# Nanobody edits against 6-carboxytetrahydropterin synthase

An asparagine stood out at this site on 6-carboxytetrahydropterin synthase: a polar amide on a helical surface made largely of alanines and leucines. A 122-residue nanobody (VHH) was designed against that surface and the loops beside it. All structures and binding effects described here were computed, not measured.

Target sequence: MRLTVRTSVDVDLRAFHTDPHMDEGRHEHVWNVRAVFDGAKFADARALRLALANLLSAYQGQDLPPELWSGESIAQMVVNVLGTGDPIGCVVTRPGFRAEAWLR

Starting nanobody: QVQLVESGGGLVQAGASLRLSCAASGSTSDGIFGKFGWYRQAPGKQRELVAAIIVDIGLINYADSVKGRFTISRDRAKNMVYLQMNSLKPEDTAVYYCNFFEASRGGYSDSWGQGTQVTVSS

Folding the sequences together gives this model.
């Protein structure tokens, strides 16, 4: 029997979104940001979660730049930054929304 | 392990500029993630992130309170990280720390410098 093992870690991103081209003013989003890794390659899931937390740390409680105000763009950024560390994907969610980015 | 030494702090008037330097030495691992950060801590307050640069990809982040005034940069050849601080305000008064966080498949490390004092008088 052959098993595929995946490890995921997640961090919530609490940040603000203000788009002058929309009806809404400044409002807070809480995104769940989940990075997915090949579990066979890692001995310490804590290191993975801390890496994700450190990536997101400068955005916590801050206004997101326009290139990061969607779940899709957040997921893409996480995969791009952690990709050399071999995440195979990132899933970003909030109530009613799910966005995913996956490495080929 | 990486050793970090900050320099460039001092006493300046409001509106002045300072440039902080962080010399990094010692061995680094080829990790899955690396981040140089400048943090600051004012008396009676929690340490806060000021600016960060993600190794390899070069992604740069700033705290809202310093955007447009502070610039982080890195000289890879000299293994130096800089913080250019313009238009300084009394609220920027703090001890500034250089930090390097690194994660690998087998673990992580979190290295801190001793700090350099920045005092901005009105």
């Amino acid at each position: 029997m052959r098993l595929t093992v995946r490890t995921s870690v997640d961090v919530d991103l609490r940040a603000f979104h203000t788009d002058p081209h929309m009806d809404e003013g400044r409002h807070e989003h809480v995104w769940n940001v989940r990075a997915v890794f090949d579990g066979a390659k890692f001995a310490d899931a804590r290191a993975l979660r801390l890496a994700l937390a450190n990536l997101l740390s400068a955005y916590q409680g801050q206004d997101l730049p326009p290139e990061l105000w969607s779940g899709e763009s957040i997921a893409q950024m996480v995969v791009n930054v952690l990709g050399t560390g071999d995440p195979i994907g990132c899933v970003v969610t909030r109530p009613g929304f799910r966005a995913e980015a996956w490495l080929r | 392990q990486v050793q970090l030494v900050e320099s460039g702090g001092g006493l300046v008037q409001a509106g002045a500029s300072l440039r902080l330097s962080c010399a990094a030495s010692g061995s680094t691992s080829d990790g899955i993630f690396g981040k140089f950060g400048w943090y600051r801590q004012a008396p009676g307050k929690q340490r806060e992130l000021v600016a960060a640069i993600i190794v390899d990809i070069g992604l740069i982040n700033y705290a809202d309170s310093v955007k447009g005034r502070f610039t982080i940069s890195r000289d890879r050849a000299k293994n130096m990280v800089y913080l250019q601080m313009n238009s300084l305000k009394p609220e920027d008064t703090a001890v500034y720390y250089c930090n390097f966080f690194e994660a690998s498949r087998g673990g992580y490390s979190d290295s801190w410098g001793q700090g350099t004092q920045v005092t901005v008088s009105s």

Numbering is sequential along each chain and follows no antibody scheme. In the starting model, the target's asparagine, Asn54, met Phe33 and Lys35 of the binder's CDR1 and Phe101 of its CDR3. CDR2 lay against target Ala58, Tyr59, Met77 and Val81, while CDR3 extended over target Ala47 and Leu50 to the loop carrying Phe42.

In each round, a script made one edit to the current lead, at first the starting nanobody. The variant was compared with that lead, and the edit was carried forward only if predicted binding improved.

## Round 1: Gly106→Arg

Gly106→Arg, in CDR3, left predicted binding essentially unchanged. The glycine had only grazed target Asp44, and the arginine did no more, forming no salt bridge despite its opposite charge. The neighboring binder Arg105 no longer sat close to the like charge of target Lys41, but this brought no evident gain. The lead kept its glycine.

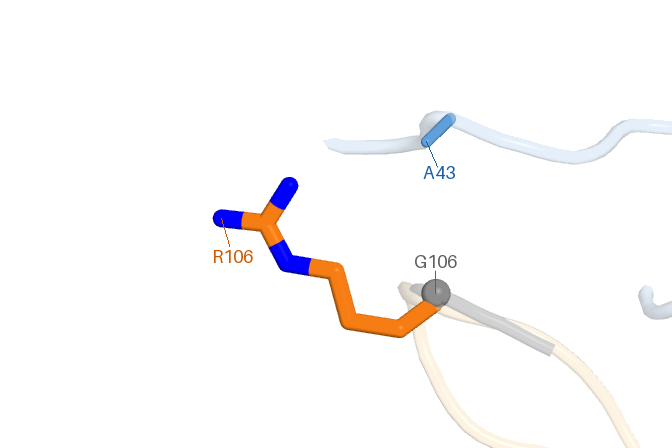
Gly106→Arg near target Ala43, with the old side chain in gray, the new one in orange and target residues in blue. Here and below, any dashes link polar atoms that lie close in one sampled model; the description keeps to bonds found in a majority of the models.

## Round 2: Gly107→Lys

With Gly107→Lys, one step further along CDR3, predicted binding was reduced. The glycine had made slight contact with target Asp44 and Ala47, and the lysine variant could not be placed reliably on the target. A long side chain may have lacked room there, or the loop may have needed glycine's backbone flexibility.

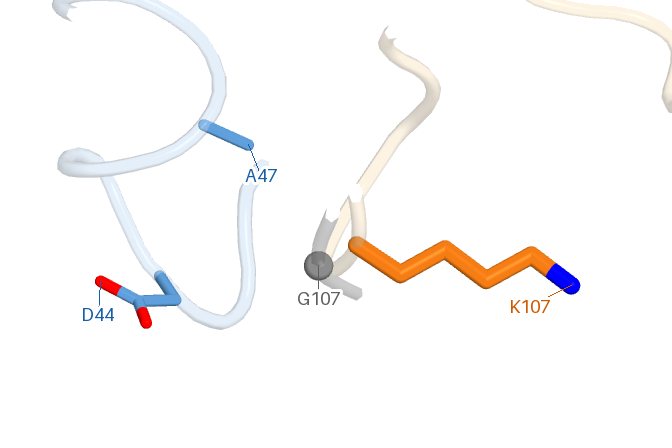
Gly107→Lys beside target Asp44 and Ala47.

## Round 3: Phe33→Val

Phe33→Val, in CDR1, greatly reduced predicted binding. The phenyl ring had rested against target Ala51, Asn54, Leu55, Val81 and Leu82, a mostly nonpolar patch spanning two helical segments. With valine, the model found no dependable binding position. Valine is also hydrophobic, but it probably lacked the reach and broad face needed to cover this patch.

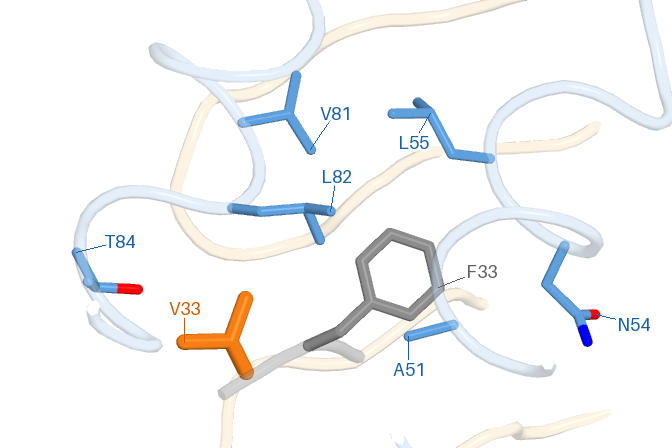
Phe33→Val, overlaid on the earlier design's pose, with target Ala51, Asn54, Leu55, Val81 and Leu82.

## Round 4: Phe101→Leu

Predicted binding was reduced by Phe101→Leu in CDR3. The phenylalanine had covered target Leu50, Ala51 and Asn54 on one side of a helix. The leucine variant's placement was uncertain, so its contacts could not be read. A flat ring plausibly covered that surface better than a smaller, branched side chain.

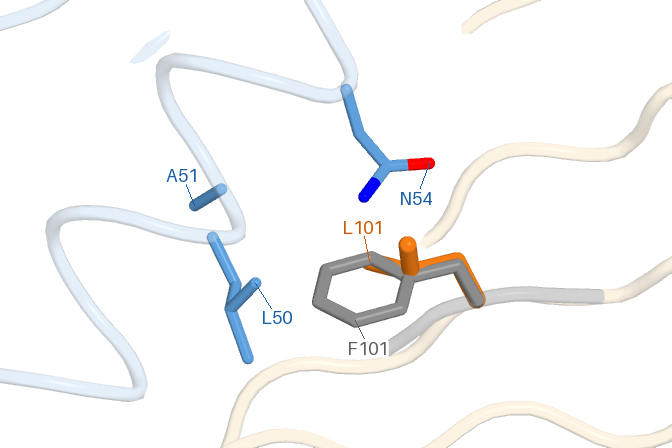
Phe101→Leu, superimposed on the earlier design's pose, next to target Leu50, Ala51 and Asn54.

## Round 5: Tyr108→Phe

The CDR3 edit Tyr108→Phe sharply reduced predicted binding. The tyrosine had lain against target Ala47 and Leu50, and the variant gave no trustworthy model of the complex. Only a hydroxyl group had been removed, and it had shown no hydrogen bond to the target, so the contacts did not explain so large a loss.

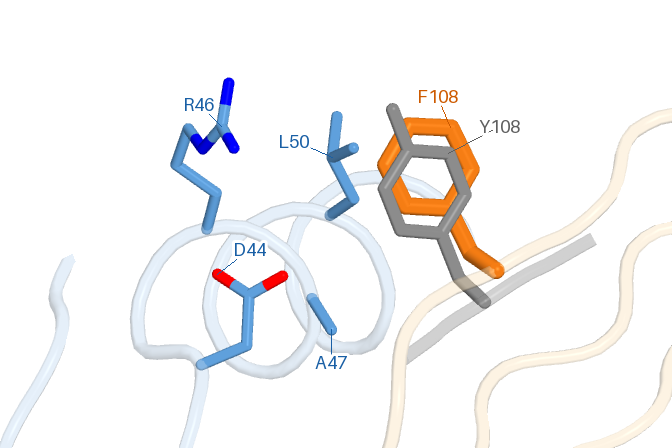
Tyr108→Phe with target Asp44, Arg46, Ala47 and Leu50.

## Round 6: Phe33→Ile

When CDR1 received Phe33→Ile, predicted binding was greatly reduced. The variant had no well-defined position on the patch that phenylalanine had covered, from target Ala51 and Leu55 across to Val81 and Leu82. Isoleucine has one more carbon than valine, yet it fared similarly, suggesting that hydrophobicity alone could not replace the ring's size and shape.

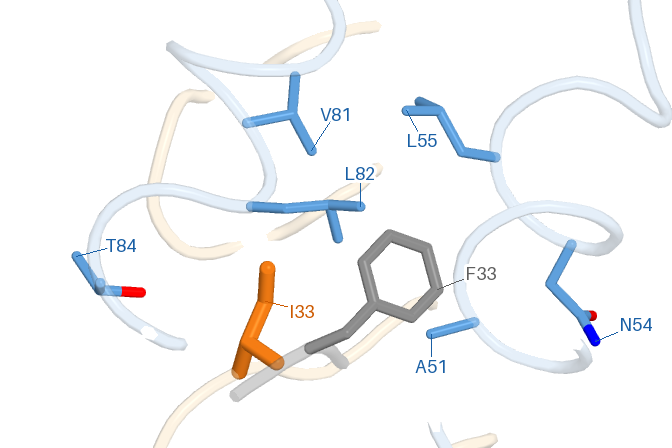
Phe33→Ile, laid onto the earlier design's pose, among target Ala51, Asn54, Leu55, Val81 and Leu82.

## Round 7: Tyr108→Gly

Tyr108→Gly led to a large reduction in predicted binding. It removed the whole CDR3 side chain that had covered target Ala47 and Leu50, and the resulting complex was too uncertain to interpret. Lost packing could have contributed, but phenylalanine had kept the ring and also fared badly. The position seemed to need the complete tyrosine, perhaps to hold the loop in shape.

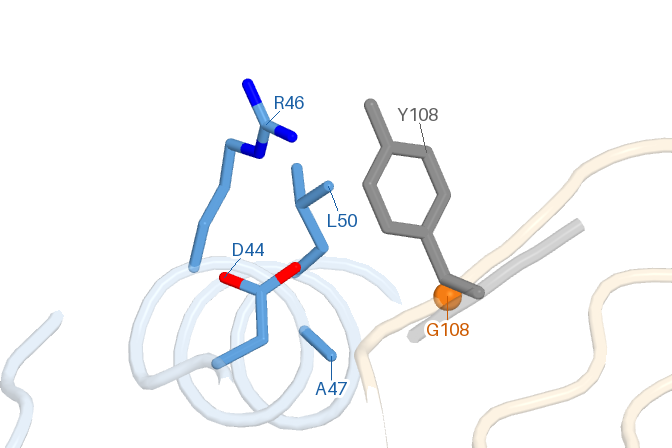
Tyr108→Gly, overlaid on the earlier design's pose, near target Asp44, Arg46, Ala47 and Leu50.

## Round 8: Ile32→Gly

After Ile32→Gly in CDR1, predicted binding was reduced. The isoleucine had leaned on the ring of Phe42, in a target loop, and the glycine variant could not be docked with confidence. Glycine offers no side chain to an aromatic neighbor and makes a backbone more flexible, and either effect may have mattered.

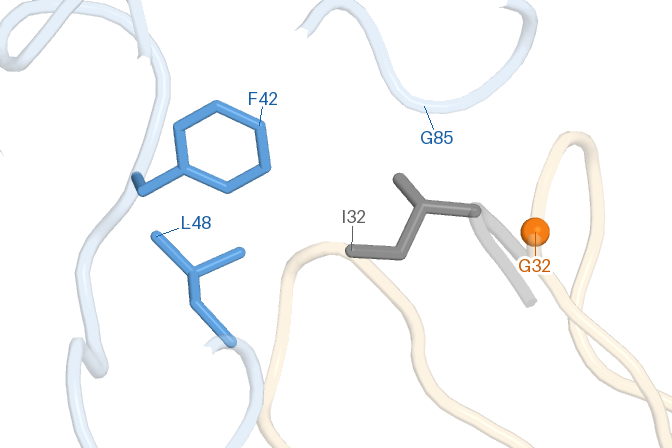
Ile32→Gly, set on the earlier design's pose, with target Phe42, Leu48 and Gly85.

## Round 9: Leu59→Asn

Leu59→Asn, in CDR2, reduced predicted binding. Leucine had sat against target Met77, whereas asparagine only brushed target Tyr59. Farther away, the backbone hydrogen bond between binder Arg105 and target Ala43 disappeared. Asparagine is close to leucine in size, so its polar amide was probably a poorer partner for the nonpolar methionine.

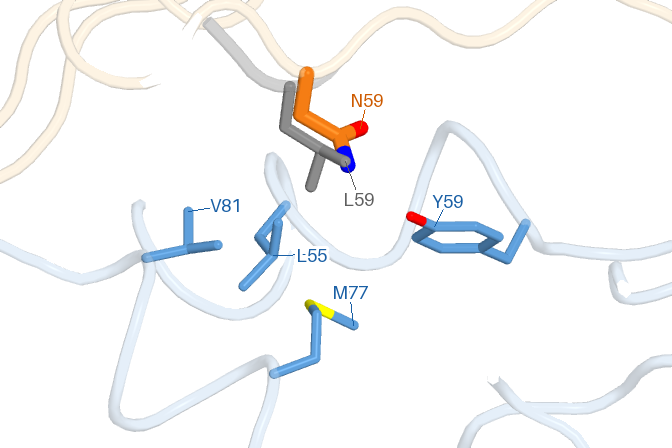
Leu59→Asn amid target Leu55, Tyr59, Met77 and Val81.

## Round 10: Ile32→Ser

Predicted binding was reduced with Ile32→Ser in CDR1. The edit put a small polar residue where isoleucine had met target Phe42, and no reliable arrangement of the complex emerged. Together with the glycine result, this suggested that the position needed nonpolar bulk against the target's ring.

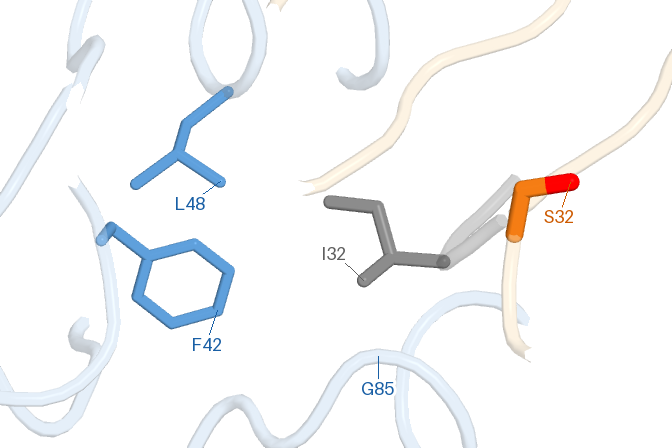
Ile32→Ser, superimposed on the earlier design's pose, with target Phe42, Leu48 and Gly85.

## Round 11: Ser104→Leu

Ser104→Leu, in CDR3, resulted in reduced predicted binding. The serine had just skimmed target Ala47. In the variant the nanobody shifted, leaving leucine only marginally in touch with target Ala58 and Tyr59.

Binder Lys35 lost its packing against target Asn54, and binder Arg105 lost its backbone hydrogen bond to target Ala43, although it also moved away from the like charge of target Lys41. The larger side chain appeared to disturb the existing fit without gaining a substantial contact of its own.

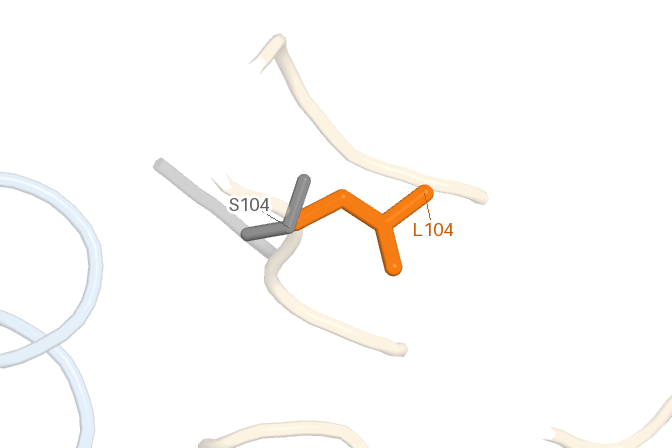
Ser104→Leu, with the old binder laid onto the new pose and no target residue near enough to be drawn.

## Round 12: Leu59→Trp

The CDR2 edit Leu59→Trp reduced predicted binding. It replaced the leucine touching target Met77 with a much larger, rigid indole, and the variant's position on the target was unresolved. Since asparagine had also lost ground, this spot seemed to suit a side chain that was both nonpolar and moderate in size.

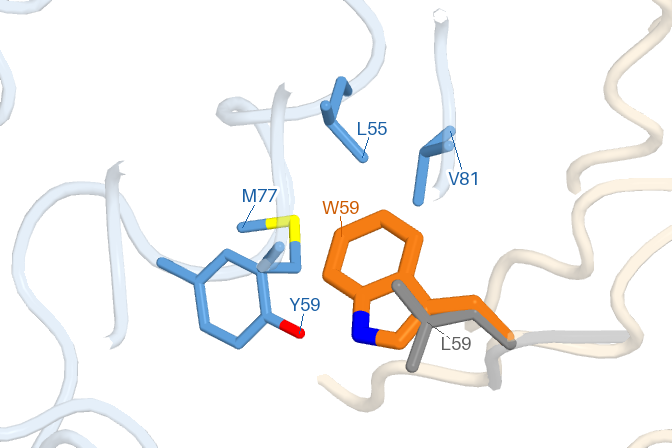
Leu59→Trp, overlaid on the earlier design's pose, with target Leu55, Tyr59, Met77 and Val81.

## Round 13: Ala103→Arg

Ala103→Arg, in CDR3, reduced predicted binding by a wide margin. The alanine had fitted against target Ala47, and the arginine variant yielded no credible placement. Two alanines in contact allow the backbones to approach closely, so a long, charged side chain probably had neither room nor a suitable partner.

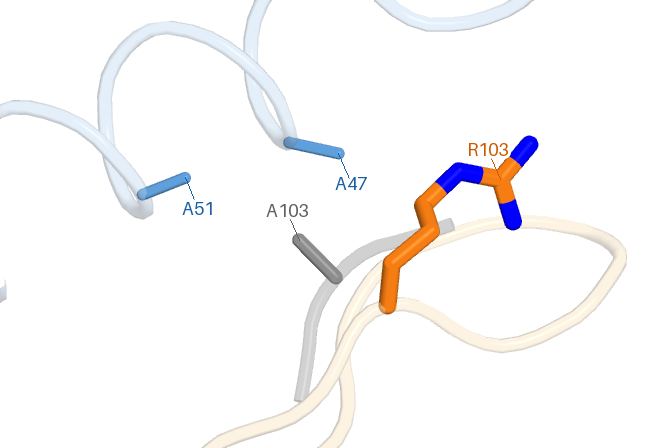
Ala103→Arg, laid onto the earlier design's pose, beside target Ala47 and Ala51.

## Round 14: Asn61→Pro

With Asn61→Pro in CDR2, predicted binding improved. Asparagine had contacted target Ala58 and Tyr59 and formed a hydrogen bond to the tyrosine. Proline kept both packing contacts and gave up that bond. Elsewhere, binder Arg105 was no longer close to the like charge of target Lys41.

That same separation had brought no gain in round 1, making it an unlikely explanation on its own. More plausibly, proline's nonpolar ring suited the alanine and tyrosine, or it stiffened the binder's backbone in a useful shape. The Pro61 variant became the current lead.

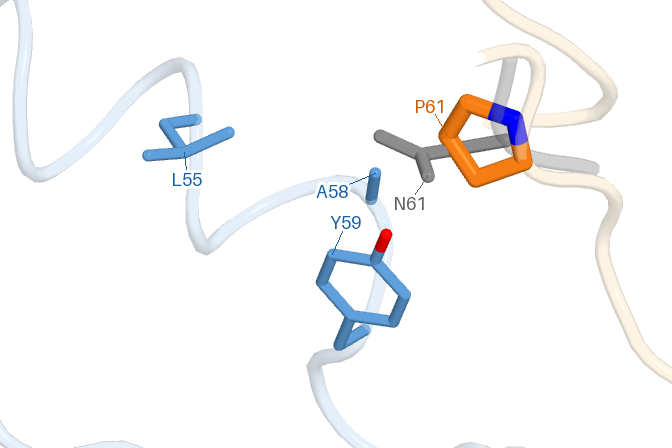
Asn61→Pro with target Leu55, Ala58 and Tyr59.

## Round 15: Phe33→Tyr

Phe33→Tyr, in CDR1, improved predicted binding. Tyrosine retained the ring's contacts with target Ala51, Asn54, Leu55, Val81 and Leu82, and added hydrogen bonds to Asn54 and the backbone of Leu55. The gain likely came from engaging polar groups within the patch while keeping its nonpolar surface covered. Tyr33 was carried forward with Pro61 in the current lead.

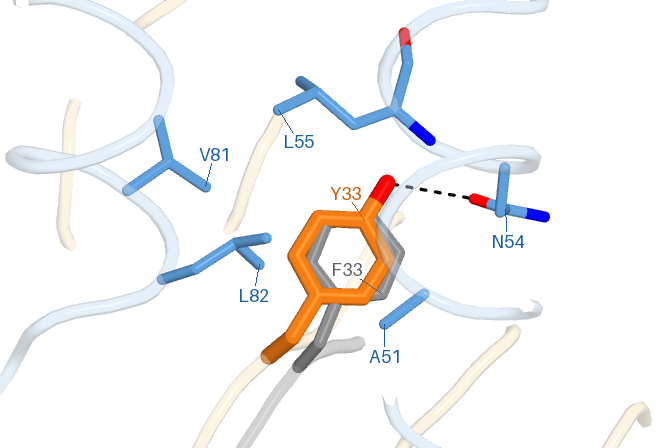
Phe33→Tyr among target Ala51, Asn54, Leu55, Val81 and Leu82.

## Round 16: Tyr33→Leu

Predicted binding was greatly reduced by Tyr33→Leu. Leucine still touched target Ala51, Asn54, Leu55 and Leu82, but it lost Val81 and the tyrosine's hydrogen bonds. The backbone bond from binder Arg105 to target Ala43 also went.

Binder Ile32 gained contacts with target Leu48 and Leu82, and binder Ala103 with target Ala51, but these did not compensate. As with valine and isoleucine, an aliphatic side chain seemed a poor substitute for the ring.

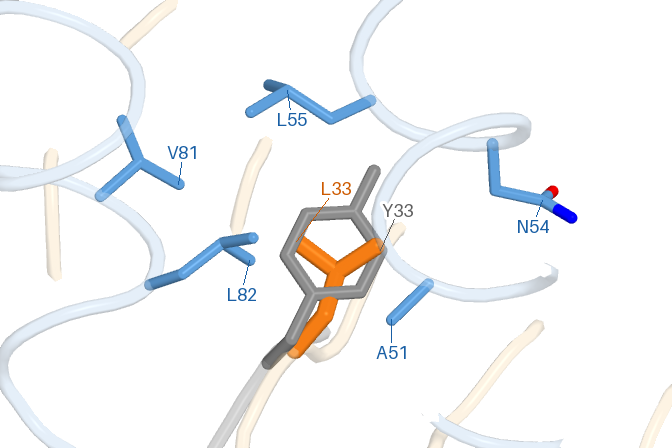
Tyr33→Leu with target Ala51, Asn54, Leu55, Val81 and Leu82.

## Round 17: Leu59→Trp

Leu59→Trp, this time in the lead carrying Tyr33 and Pro61, strongly reduced predicted binding. Tryptophan exchanged leucine's contact with target Met77 for a hydrogen bond to target Tyr59. Binder Lys35 gained hydrogen bonds to target Ser57 and the Asn54 backbone, while binder Ile54 lost its packing on target Leu55 and binder Arg105 lost its packing on target Lys41.

The indole apparently disturbed the close fit, and the added hydrogen bonds did not make up for it.

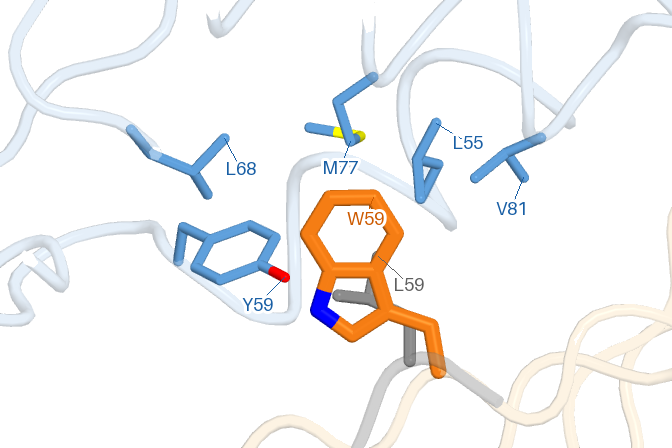
Leu59→Trp surrounded by target Leu55, Tyr59, Leu68, Met77 and Val81.

## Round 18: Tyr33→Gly

Tyr33→Gly brought a large reduction in predicted binding. It removed both the ring that spanned target Ala51, Leu55, Val81 and Leu82 and the hydrogen bonds to target Asn54 and Leu55. The model could not settle on a bound position, consistent with this side chain anchoring CDR1.

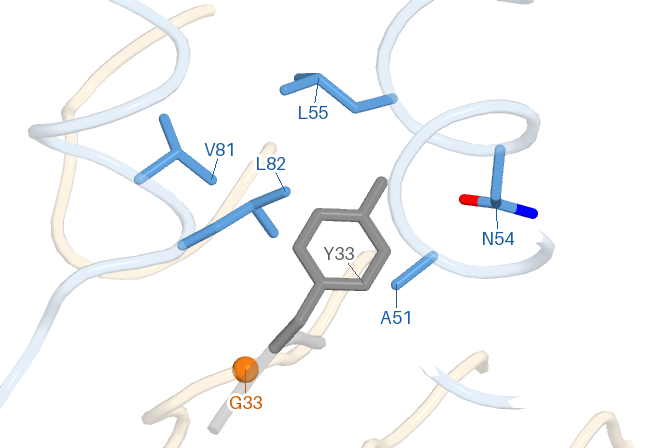
Tyr33→Gly, overlaid on the earlier design's pose, with target Ala51, Asn54, Leu55, Val81 and Leu82.

## The final design

The best design overall was the lead from round 15, carrying Phe33→Tyr + Asn61→Pro. Its predicted binding was greatly improved over the start, although the modelled interface was only moderately confident.

Final nanobody: QVQLVESGGGLVQAGASLRLSCAASGSTSDGIYGKFGWYRQAPGKQRELVAAIIVDIGLIPYADSVKGRFTISRDRAKNMVYLQMNSLKPEDTAVYYCNFFEASRGGYSDSWGQGTQVTVSS

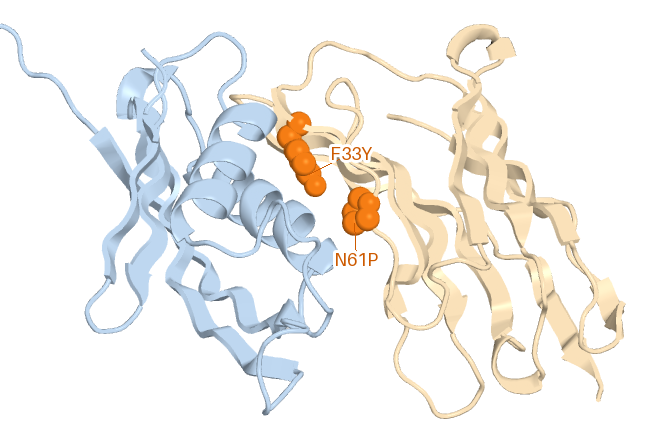
The whole final complex, with the target in pale blue, the binder in pale orange and the changed side chains, Tyr33 and Pro61, as orange spheres.

## What the predictions favored

The predictions favored an aromatic anchor at binder position 33, covering target Ala51, Leu55, Val81 and Leu82. Tyrosine did best, adding hydrogen bonds to target Asn54 and the Leu55 backbone. In CDR3, they favored Phe101 over target Leu50, Ala51 and Asn54, and specifically tyrosine at position 108 over target Ala47 and Leu50.

Around these rings, the preferred binder residues were nonpolar and modest in size: Ile32 against target Phe42, Leu59 against target Met77, and Pro61 against target Ala58 and Tyr59. The final model also had polar links from binder Lys35 to target Asn54, from binder Asp64 and Lys67 to the target's Gln62–Asp63 loop, and from binder Arg105 to target Ala43 and Asp86, the last a salt bridge. None of those binder residues was edited, so their importance remained untested.

The predictions argued against replacing the rings with aliphatic residues or glycine, shrinking Ile32, or making position 59 polar or bulky. They also favored keeping binder positions 103, 104 and 107 small. Extra hydrogen bonds accompanied a predicted gain when the nonpolar packing stayed intact, but did not offset its loss.